# Antibody variants against a Methanobrevibacter HIRAN domain-containing protein

The target, a HIRAN domain-containing protein from Methanobrevibacter: MVDFSEMFITVNGTSFFHGVKPFQIGSILKLVKDPENLHDGEAIKVLMRYAGQVGFVANSPKTVAKGAMSAGRIYDKIMNPDYAKVRFIFKDSIIAQVLSHDELEQEKSDENSDVNKI

The starting antibody Fv, numbered sequentially along each chain: VH: EVQLVESGGGLVQPGGSLRLSCAASGFTFSNYFMNWVRQAPGKGLEWVSYILPPNLMIYYADSVKGRFTISRDNAKNSLYLQMNSLRAEDTAVYYCARVLGGIGVQIIDSSLAYWGQGTLVTVSS VL: DIVMTQSPLSLPVTPGEPASISCRSSQSVLSSFGLTYLDWYLQKPGQSPQLLIYLASNRASGVPDRFSGSGSGTDFTLKISRVEAEDVGVYYCMQDKDDYTFGQGTRLEIK

Modelled complex:
């Protein structure tokens, strides 16, 4: 059961990489903190299997979906790296949920999960 | 089948408040974005607000921001619109509408596939 | 905001003849995912609006095949191949790429 009250994020900046084509519901995203980012000290990169970097966790009121958390709000609450799964796509917004410890362990137990391959 | 029934409309003075309700049935309510759309007498359609459960992705038209609050109660299959600081230009029939695509499809289609009958709000001295 | 402009605003038609309604958006309604967020709605006299066409060209459930939508980018057309008396009402185009914006409406009447 998806818990809609916790750690949802928005992926943005996709046009600087591969556009939106890599993303679909269930896609596993790797979250990597980017403290050396010249434009945002709270930047979190988003990576996918085969594609490498595909975007960033959104960190602006204009880009973060309402009810989701900005990169700045999650920065100290996630591991480095951490993982998220795309839960839905609405209009042009890609919405993912940061995996809980139990969910991450379940994904790791599947040797073919992208968690093991990113 | 899908049914949406609005209620709570009526006559109110400028500056007053009203709370509209929309009772939903015939589908898994918690899986769908829900909308309010209004139509002033003799005029066209104007979107007001939408909401996804559980209060994720709440958006308002600029004309109502700060005065209207959309909410939902998934246990009661009900959508609400709290309207405060009402103005004459808020006079309209208010429709509840459900989007075409629910959670679980690849891309949620936000087309307004199902509409209630509407409830009339009149803001007048 | 994306402004939707319809023409004509009033459309008298003879039963059995074709009808065409134009809709233009101020910006592209094509999404990054390749979907065209353009709908057509019909509001018959005394009724709630009903969805006719979604994603520019898909007929909604129960809509007769005499209705068709076409167009891309910013220019869109709704066609009715043979108008029937039950088709009278106000037709709205709507974009749902960036919030929701409706056109002004086109009143279709039998002459």
């Amino acid at each position: 059961m998806v818990d809609f009250s916790e750690m949802f994020i928005t992926v943005n900046g996709t046009s600087f990489f591969h556009g939106v084509k890599p993303f679909q519901i269930g896609s596993i995203l790797k979250l990597v903190k980017d403290p050396e980012n010249l434009h945002d000290g709270e930047a979190i990169k988003v990576l996918m299997r085969y594609a490498g970097q595909v975007g960033f966790v959104a960190n602006s009121p204009k880009t973060v979906a309402k009810g989701a958390m900005s990169a700045g709000r999650i920065y100290d609450k996630i591991m480095n790296p951490d993982y998220a799964k795309v839960r839905f796509i609405f209009k042009d917004s890609i919405i993912a949920q940061v995996l809980s410890h139990d969910e991450l362990e379940q994904e790791k137990s599947d040797e073919n999960s992208d968690v093991n391959k990113i | 089948e899908v049914q949406l029934v609005e209620s709570g409309g009526g006559l109110v003075q400028p500056g007053g408040s009203l709370r509209l309700s929309c009772a939903a049935s015939g589908f898994t309510f918690s899986n769908y974005f829900m909308n309010w759309v209004r139509q002033a007498p003799g005029k066209g359609l104007e979107w007001v607000s939408y909401i996804l459960p559980p209060n994720l992705m709440i958006y308002y038209a600029d004309s109502v921001k700060g005065r209207f609050t959309i909410s939902r109660d998934n246990a009661k299959n009900s959508l609400y619109l709290q309207m405060n600081s009402l103005r004459a230009e808020d006079t309209a029939v208010y429709y509840c509408a459900r989007v075409l695509g629910g959670i679980g499809v690849q891309i949620i289609d936000s087309s307004l596939a199902y509409w209630g009958q509407g409830t009339l709000v009149t803001v007048s001295s | 905001d994306i402004v939707m402009t319809q023409s004509p605003l009033s459309l008298p038609v003879t039963p059995g003849e074709p009808a065409s309604i134009s809709c233009r958006s101020s910006q592209s309604v094509l999404s990054s995912f390749g979907l065209t967020y353009l709908d057509w709605y019909l509001q018959k006299p005394g009724q709630s609006p009903q969805l006719l066409i979604y994603l520019a060209s898909n007929r909604a459930s129960g809509v007769p095949d005499r209705f068709s939508g076409s167009g891309s980018g910013t220019d869109f057309t709704l066609k009715i191949s043979r108008v029937e008396a039950e088709d009278v009402g106000v037709y709205y185009c709507m974009q749902d790429k960036d919030d929701y914006t409706f056109g002004q409406g086109t009143r279709l009447e039998i002459k």

All structures and binding changes described here are computed, with a model scoring predicted interfaces in place of laboratory measurement.

## The light-chain loops and heavy CDR-H3

The first variant carries light K97->R in CDR-L3, and predicted affinity stays about level with that of the starting design, which remains the template. The lysine only grazes target K91 and D92, whereas the arginine forms a salt bridge with D92. An exposed charge pair must give up favorable interactions with water in order to form, which may explain why this one brings no net gain.

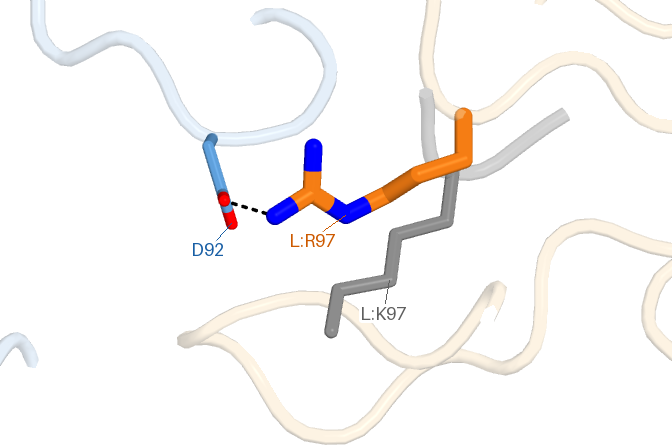
Light K97->R beside target D92, with the old side chain in gray, the new one in orange and target residues in blue. Here and below, any dashes link polar atoms that lie close in one sampled model; some don't hold up in repeat predictions, and the text doesn't count them.

With light F33->R in CDR-L1, predicted affinity falls sharply, and the replacement is dropped. The phenylalanine lies against target V20, I89, D92 and I94, a largely hydrophobic patch. The arginine variant cannot be placed on the target with confidence, so its contacts are unknown. A flexible, charged side chain is probably a poor substitute for a ring here, even with an aspartate nearby.

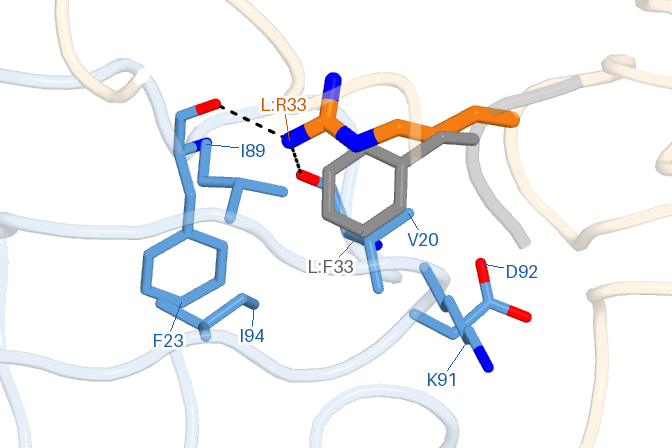
Light F33->R with target V20, F23, I89, K91, D92 and I94.

Heavy I108->V, in CDR-H3, is superior by the score and becomes the template. The isoleucine rests against target F88 and F90 while its backbone hydrogen-bonds to that of target I89. Valine keeps this bond and the F90 contact but gives up F88. Both residues are beta-branched and suit an extended backbone, so the smaller one may hold the same pairing with less crowding, though the contacts alone do not account for the gain.

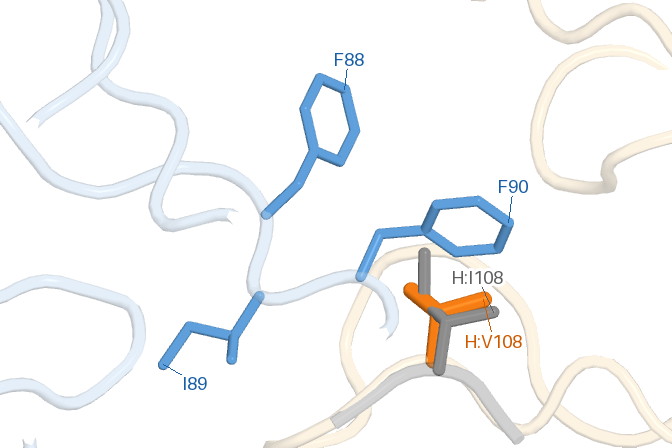
Heavy I108->V along target F88, I89 and F90.

Light F33->A produces a steep fall in predicted affinity and is discarded. Once again, the modelled complex is too uncertain to show new contacts. Alanine adds no charge and simply removes the ring that covers target V20, I89, D92 and I94. This suggests that losing the ring is damaging in itself, whatever the arginine's charge may have added.

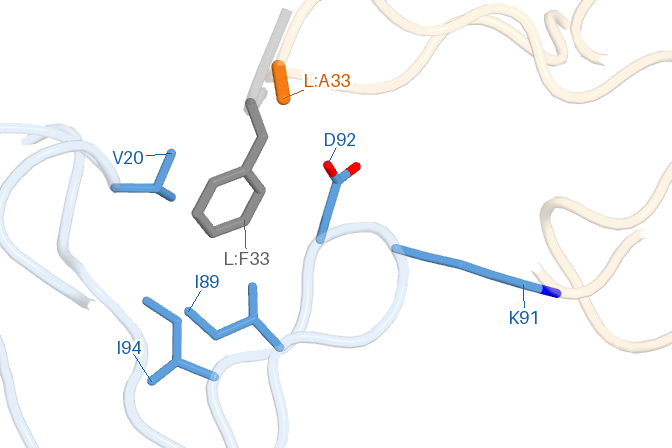
Light F33->A with target V20, I89, K91, D92 and I94.

## CDR-H2 and the target surface around K66 and F88

The variant with heavy Y59->F is inferior by the score, so the tyrosine stays. Either ring leans on target K66, but the neighbors shift when the hydroxyl goes. Heavy M57 loses its backbone hydrogen bond with K66 and instead makes packing contacts with K66 and G67, while heavy L56 comes away from target G67 and F88. The hydroxyl may help seat the whole loop.

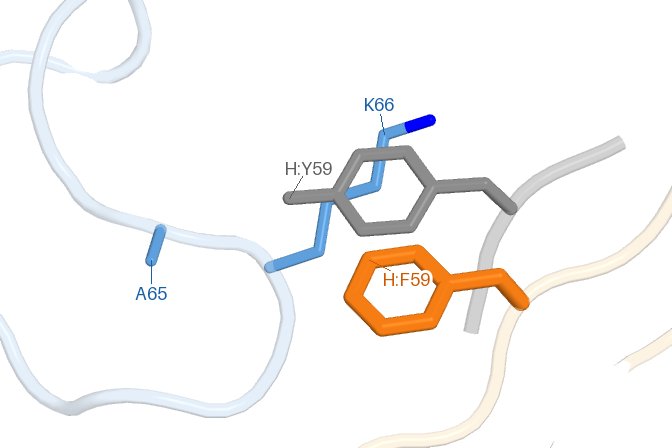
Heavy Y59->F next to target A65 and K66.

Predicted affinity also falls with heavy L56->F, which is not kept. The leucine nestles among target F4, F8, G67 and F88. Phenylalanine retains the aromatic partners but loses G67. Next door, heavy M57 picks up G67 while losing both its backbone bond with target K66 and its contact with F90. An aromatic cluster might seem a natural home for another ring, but the bulkier side chain appears to disturb the loop's fit.

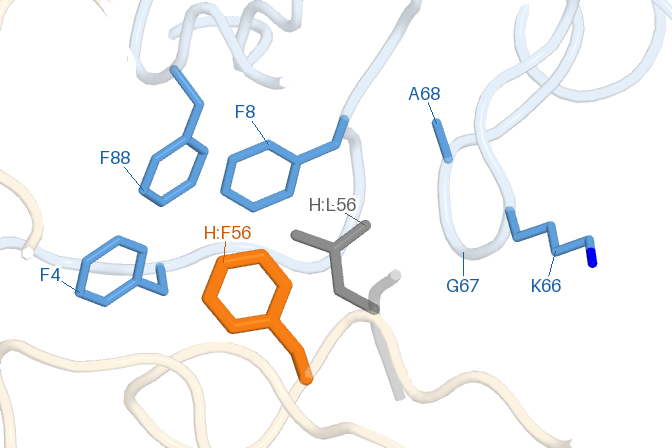
Heavy L56->F among target F4, F8, K66, G67, A68 and F88.

Heavy P53->S raises predicted affinity by a large margin, and this variant becomes the template. Serine touches target F4 just as proline does, so the visible differences lie elsewhere: heavy Y50 now reaches target K91, heavy L56 reaches A68, and heavy M57 reaches F88. Position 53 holds the first of two consecutive prolines. A plausible reading is that serine relaxes this stiff stretch enough for the surrounding side chains to settle against the target.

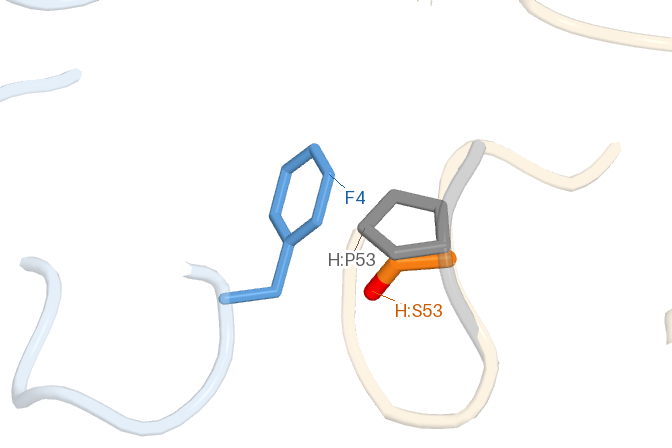
Heavy P53->S beside target F4.

## CDR-L1 and the target loop at K91 and D92

Light F33->I is inferior by the score and is set aside. In the current template the ring spans target V20, I89 and I94, of which isoleucine reaches only V20. Light S32 gains a hydrogen bond to target D92 but loses V20, and heavy V108 gains target F88 as heavy Y50 loses K91. Isoleucine does less harm than arginine or alanine, yet hydrophobicity alone seems insufficient. The patch apparently needs the breadth and reach of the ring.

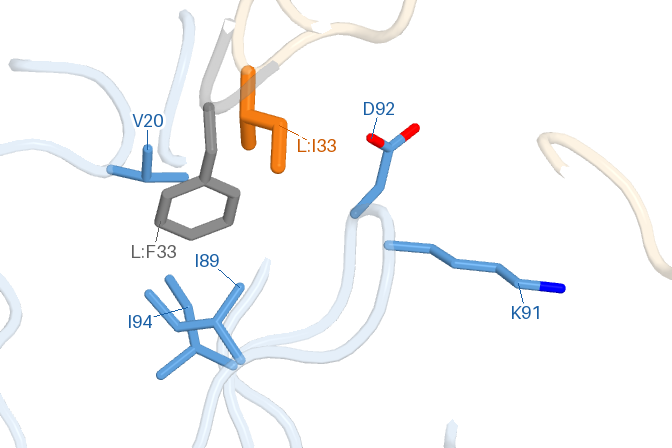
Light F33->I with target V20, I89, K91, D92 and I94.

With light S31->E, predicted affinity falls and the template is unchanged. Serine sits at the fringe of target D92, while glutamate presses against it, bringing like charges together. The adjacent light S32 loses its contact with target V20 and its backbone hydrogen bond to D92, and heavy Y50 loses target K91. Both repulsion and added bulk could be unsettling the loop.

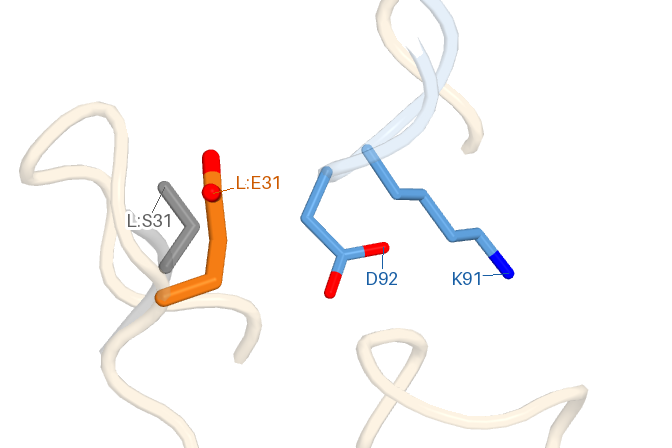
Light S31->E near target K91 and D92.

Light Y37->F leaves predicted affinity essentially unchanged and is not adopted. Both rings lie against target K91, and the other contacts hold. Unlike the hydroxyl of heavy Y59, this one seems dispensable, with the ring supplying the useful surface.

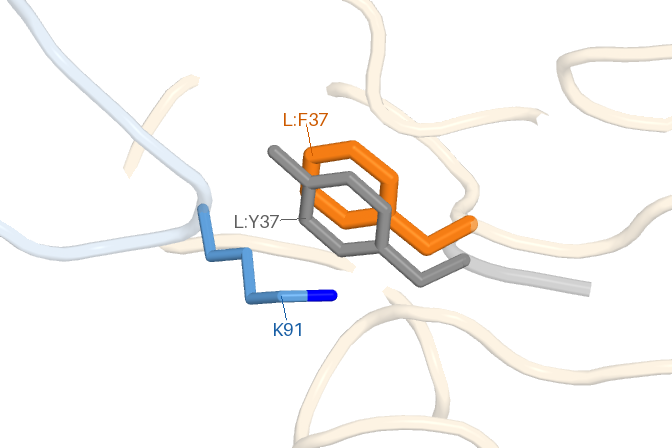
Light Y37->F against target K91.

The light S31->Y variant is far inferior by the score, and serine is retained. Like serine, tyrosine only brushes target D92, so its size buys no new packing. Light S32 gains a hydrogen bond to D92, but light Y37 and heavy Y50 both lose target K91. Since a neutral ring fares even worse than glutamate, charge cannot be the whole explanation at this position. A small side chain probably fits the loop best.

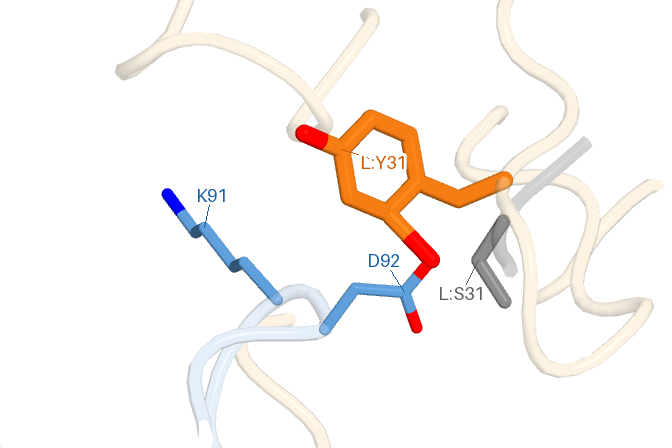
Light S31->Y near target K91 and D92.

## Across the heavy- and light-chain loops

Heavy N31->R, in CDR-H1, makes no appreciable difference to predicted affinity, so it is not carried forward. The asparagine has no stable partner on the target, and arginine just skims target M1. This position appears too peripheral for the extra length and charge to matter.

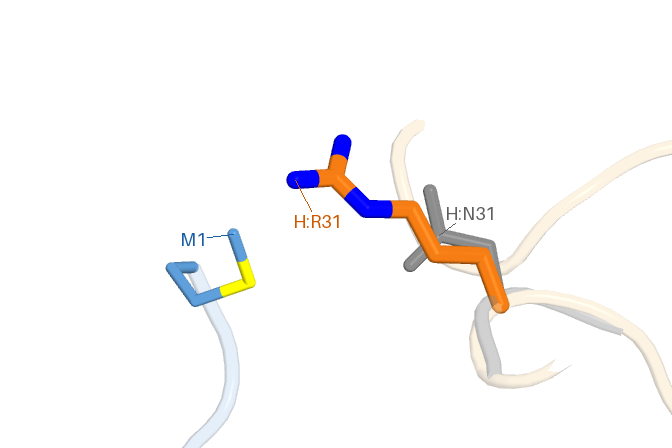
Heavy N31->R near target M1.

For heavy S53->G + heavy S110->N, predicted affinity falls, and neither replacement is kept. Glycine nearly loses the contact that serine makes with target F4, which heavy P54 takes up, and heavy L56 loses target A68. In CDR-H3, asparagine keeps the serine's contact with target F90 and adds K91. Glycine may loosen CDR-H2 too much, or asparagine may crowd its site, but the paired change cannot tell these apart.

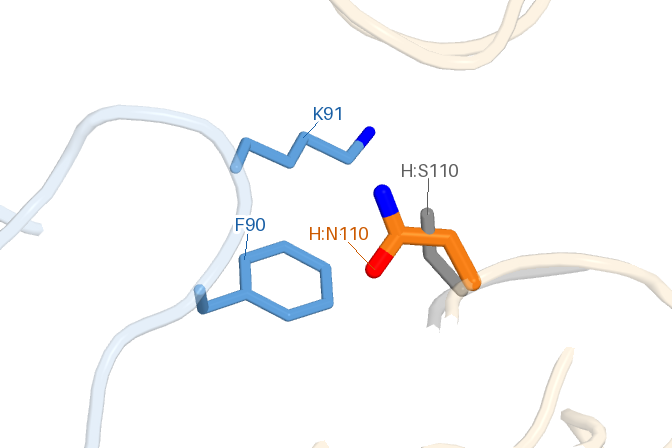
Heavy S110->N beside target F90 and K91.

Heavy L56->F + light D96->N is inferior by the score, leaving the template as it is. The new ring keeps the leucine's contacts with target F8, G67, A68 and F88, and trades F4 for I95. In CDR-L3, asparagine preserves the aspartate's backbone hydrogen bond to target K91 but removes a negative charge near that lysine. Heavy F33 and V108 also gain target F88, and heavy Q106 gains a backbone bond with target I89, so added contacts do not guarantee a better prediction. The result agrees with the earlier test of heavy L56->F, although the share due to light D96->N is unknown.

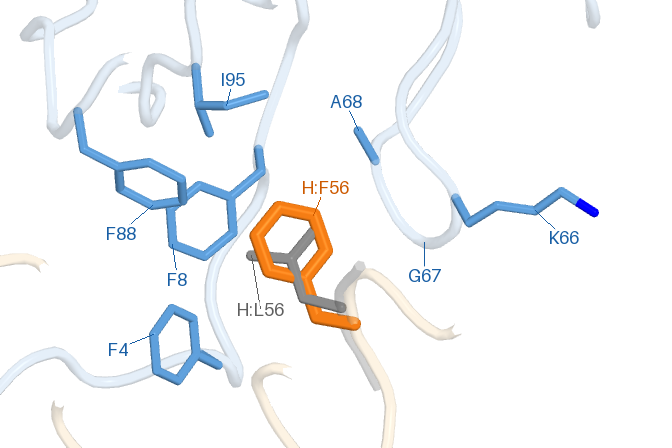
Heavy L56->F among target F4, F8, K66, G67, A68, F88 and I95.

With heavy G104->L + light S32->K, predicted affinity rises, and both replacements enter the template. In CDR-H3, glycine has no lasting target contact and leucine only grazes target I25. In CDR-L1, lysine keeps the serine's V20 contact and backbone hydrogen bond to target D92, and now also lies against D92. Light K97 forms a salt bridge with the same aspartate. Meanwhile, heavy Y50 loses target K91, heavy M57 loses A65, and light D99 loses its backbone bond to K91. Positive charge near D92 could help, as could a less flexible CDR-H3, but neither replacement is tested alone.

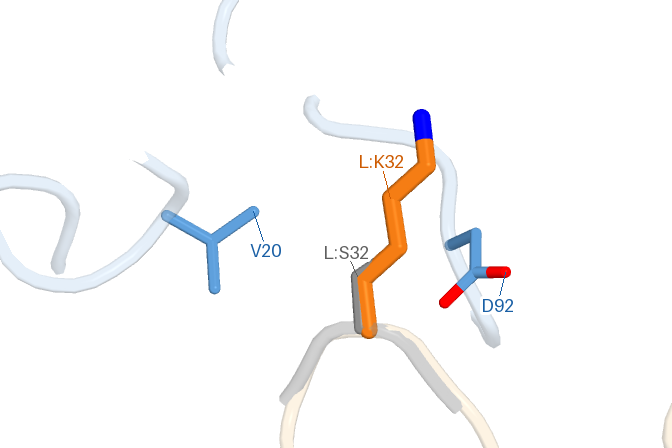
Light S32->K with target V20 and D92.

## The resulting interface

The best design combines heavy P53->S + heavy G104->L + heavy I108->V + light S32->K. Its predicted affinity is far above that of the starting design, and its interface is modelled with confidence.

Its sequence is: VH: EVQLVESGGGLVQPGGSLRLSCAASGFTFSNYFMNWVRQAPGKGLEWVSYILSPNLMIYYADSVKGRFTISRDNAKNSLYLQMNSLRAEDTAVYYCARVLGGILVQIVDSSLAYWGQGTLVTVSS VL: DIVMTQSPLSLPVTPGEPASISCRSSQSVLSKFGLTYLDWYLQKPGQSPQLLIYLASNRASGVPDRFSGSGSGTDFTLKISRVEAEDVGVYYCMQDKDDYTFGQGTRLEIK

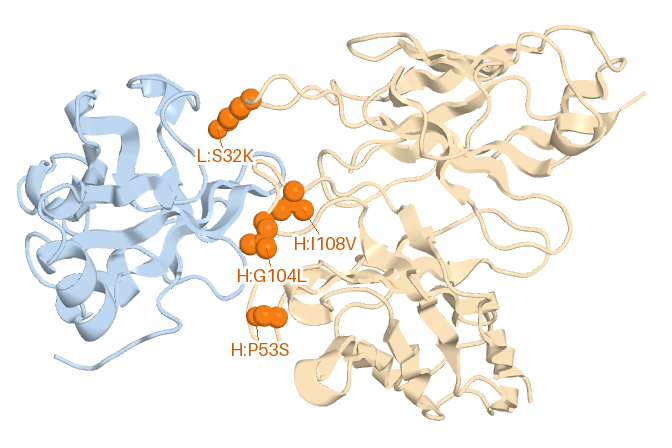
The whole final complex, with the target in pale blue, the binder in pale orange and side chains that differ from the start as orange spheres.

The predictions favor a binder that grips the target strand from F88 to F90 and the surfaces on either side. Heavy V108 pairs its backbone with target I89, and valine is preferred there to isoleucine. Heavy F33, Y50, M57 and S110 gather around target F90, while heavy L52, L56, M57 and I103 cover F88 with nonpolar side chains. In CDR-H2, the model prefers serine to proline at 53, leucine to phenylalanine at 56, and tyrosine at 59, where both heavy Y59 and M57 hydrogen-bond to the backbone of target K66.

On the light chain, the predictions call for phenylalanine at 33 over target V20, I89 and I94, and a small residue at 31. Either tyrosine or phenylalanine serves at light 37, against target K91. Lysines at light 32 and 97 suit target D92, though a salt bridge alone brings no computed gain. The changes to avoid are removing the ring at light 33, adding bulk or negative charge at light 31, enlarging heavy 56, and stripping the hydroxyl from heavy Y59.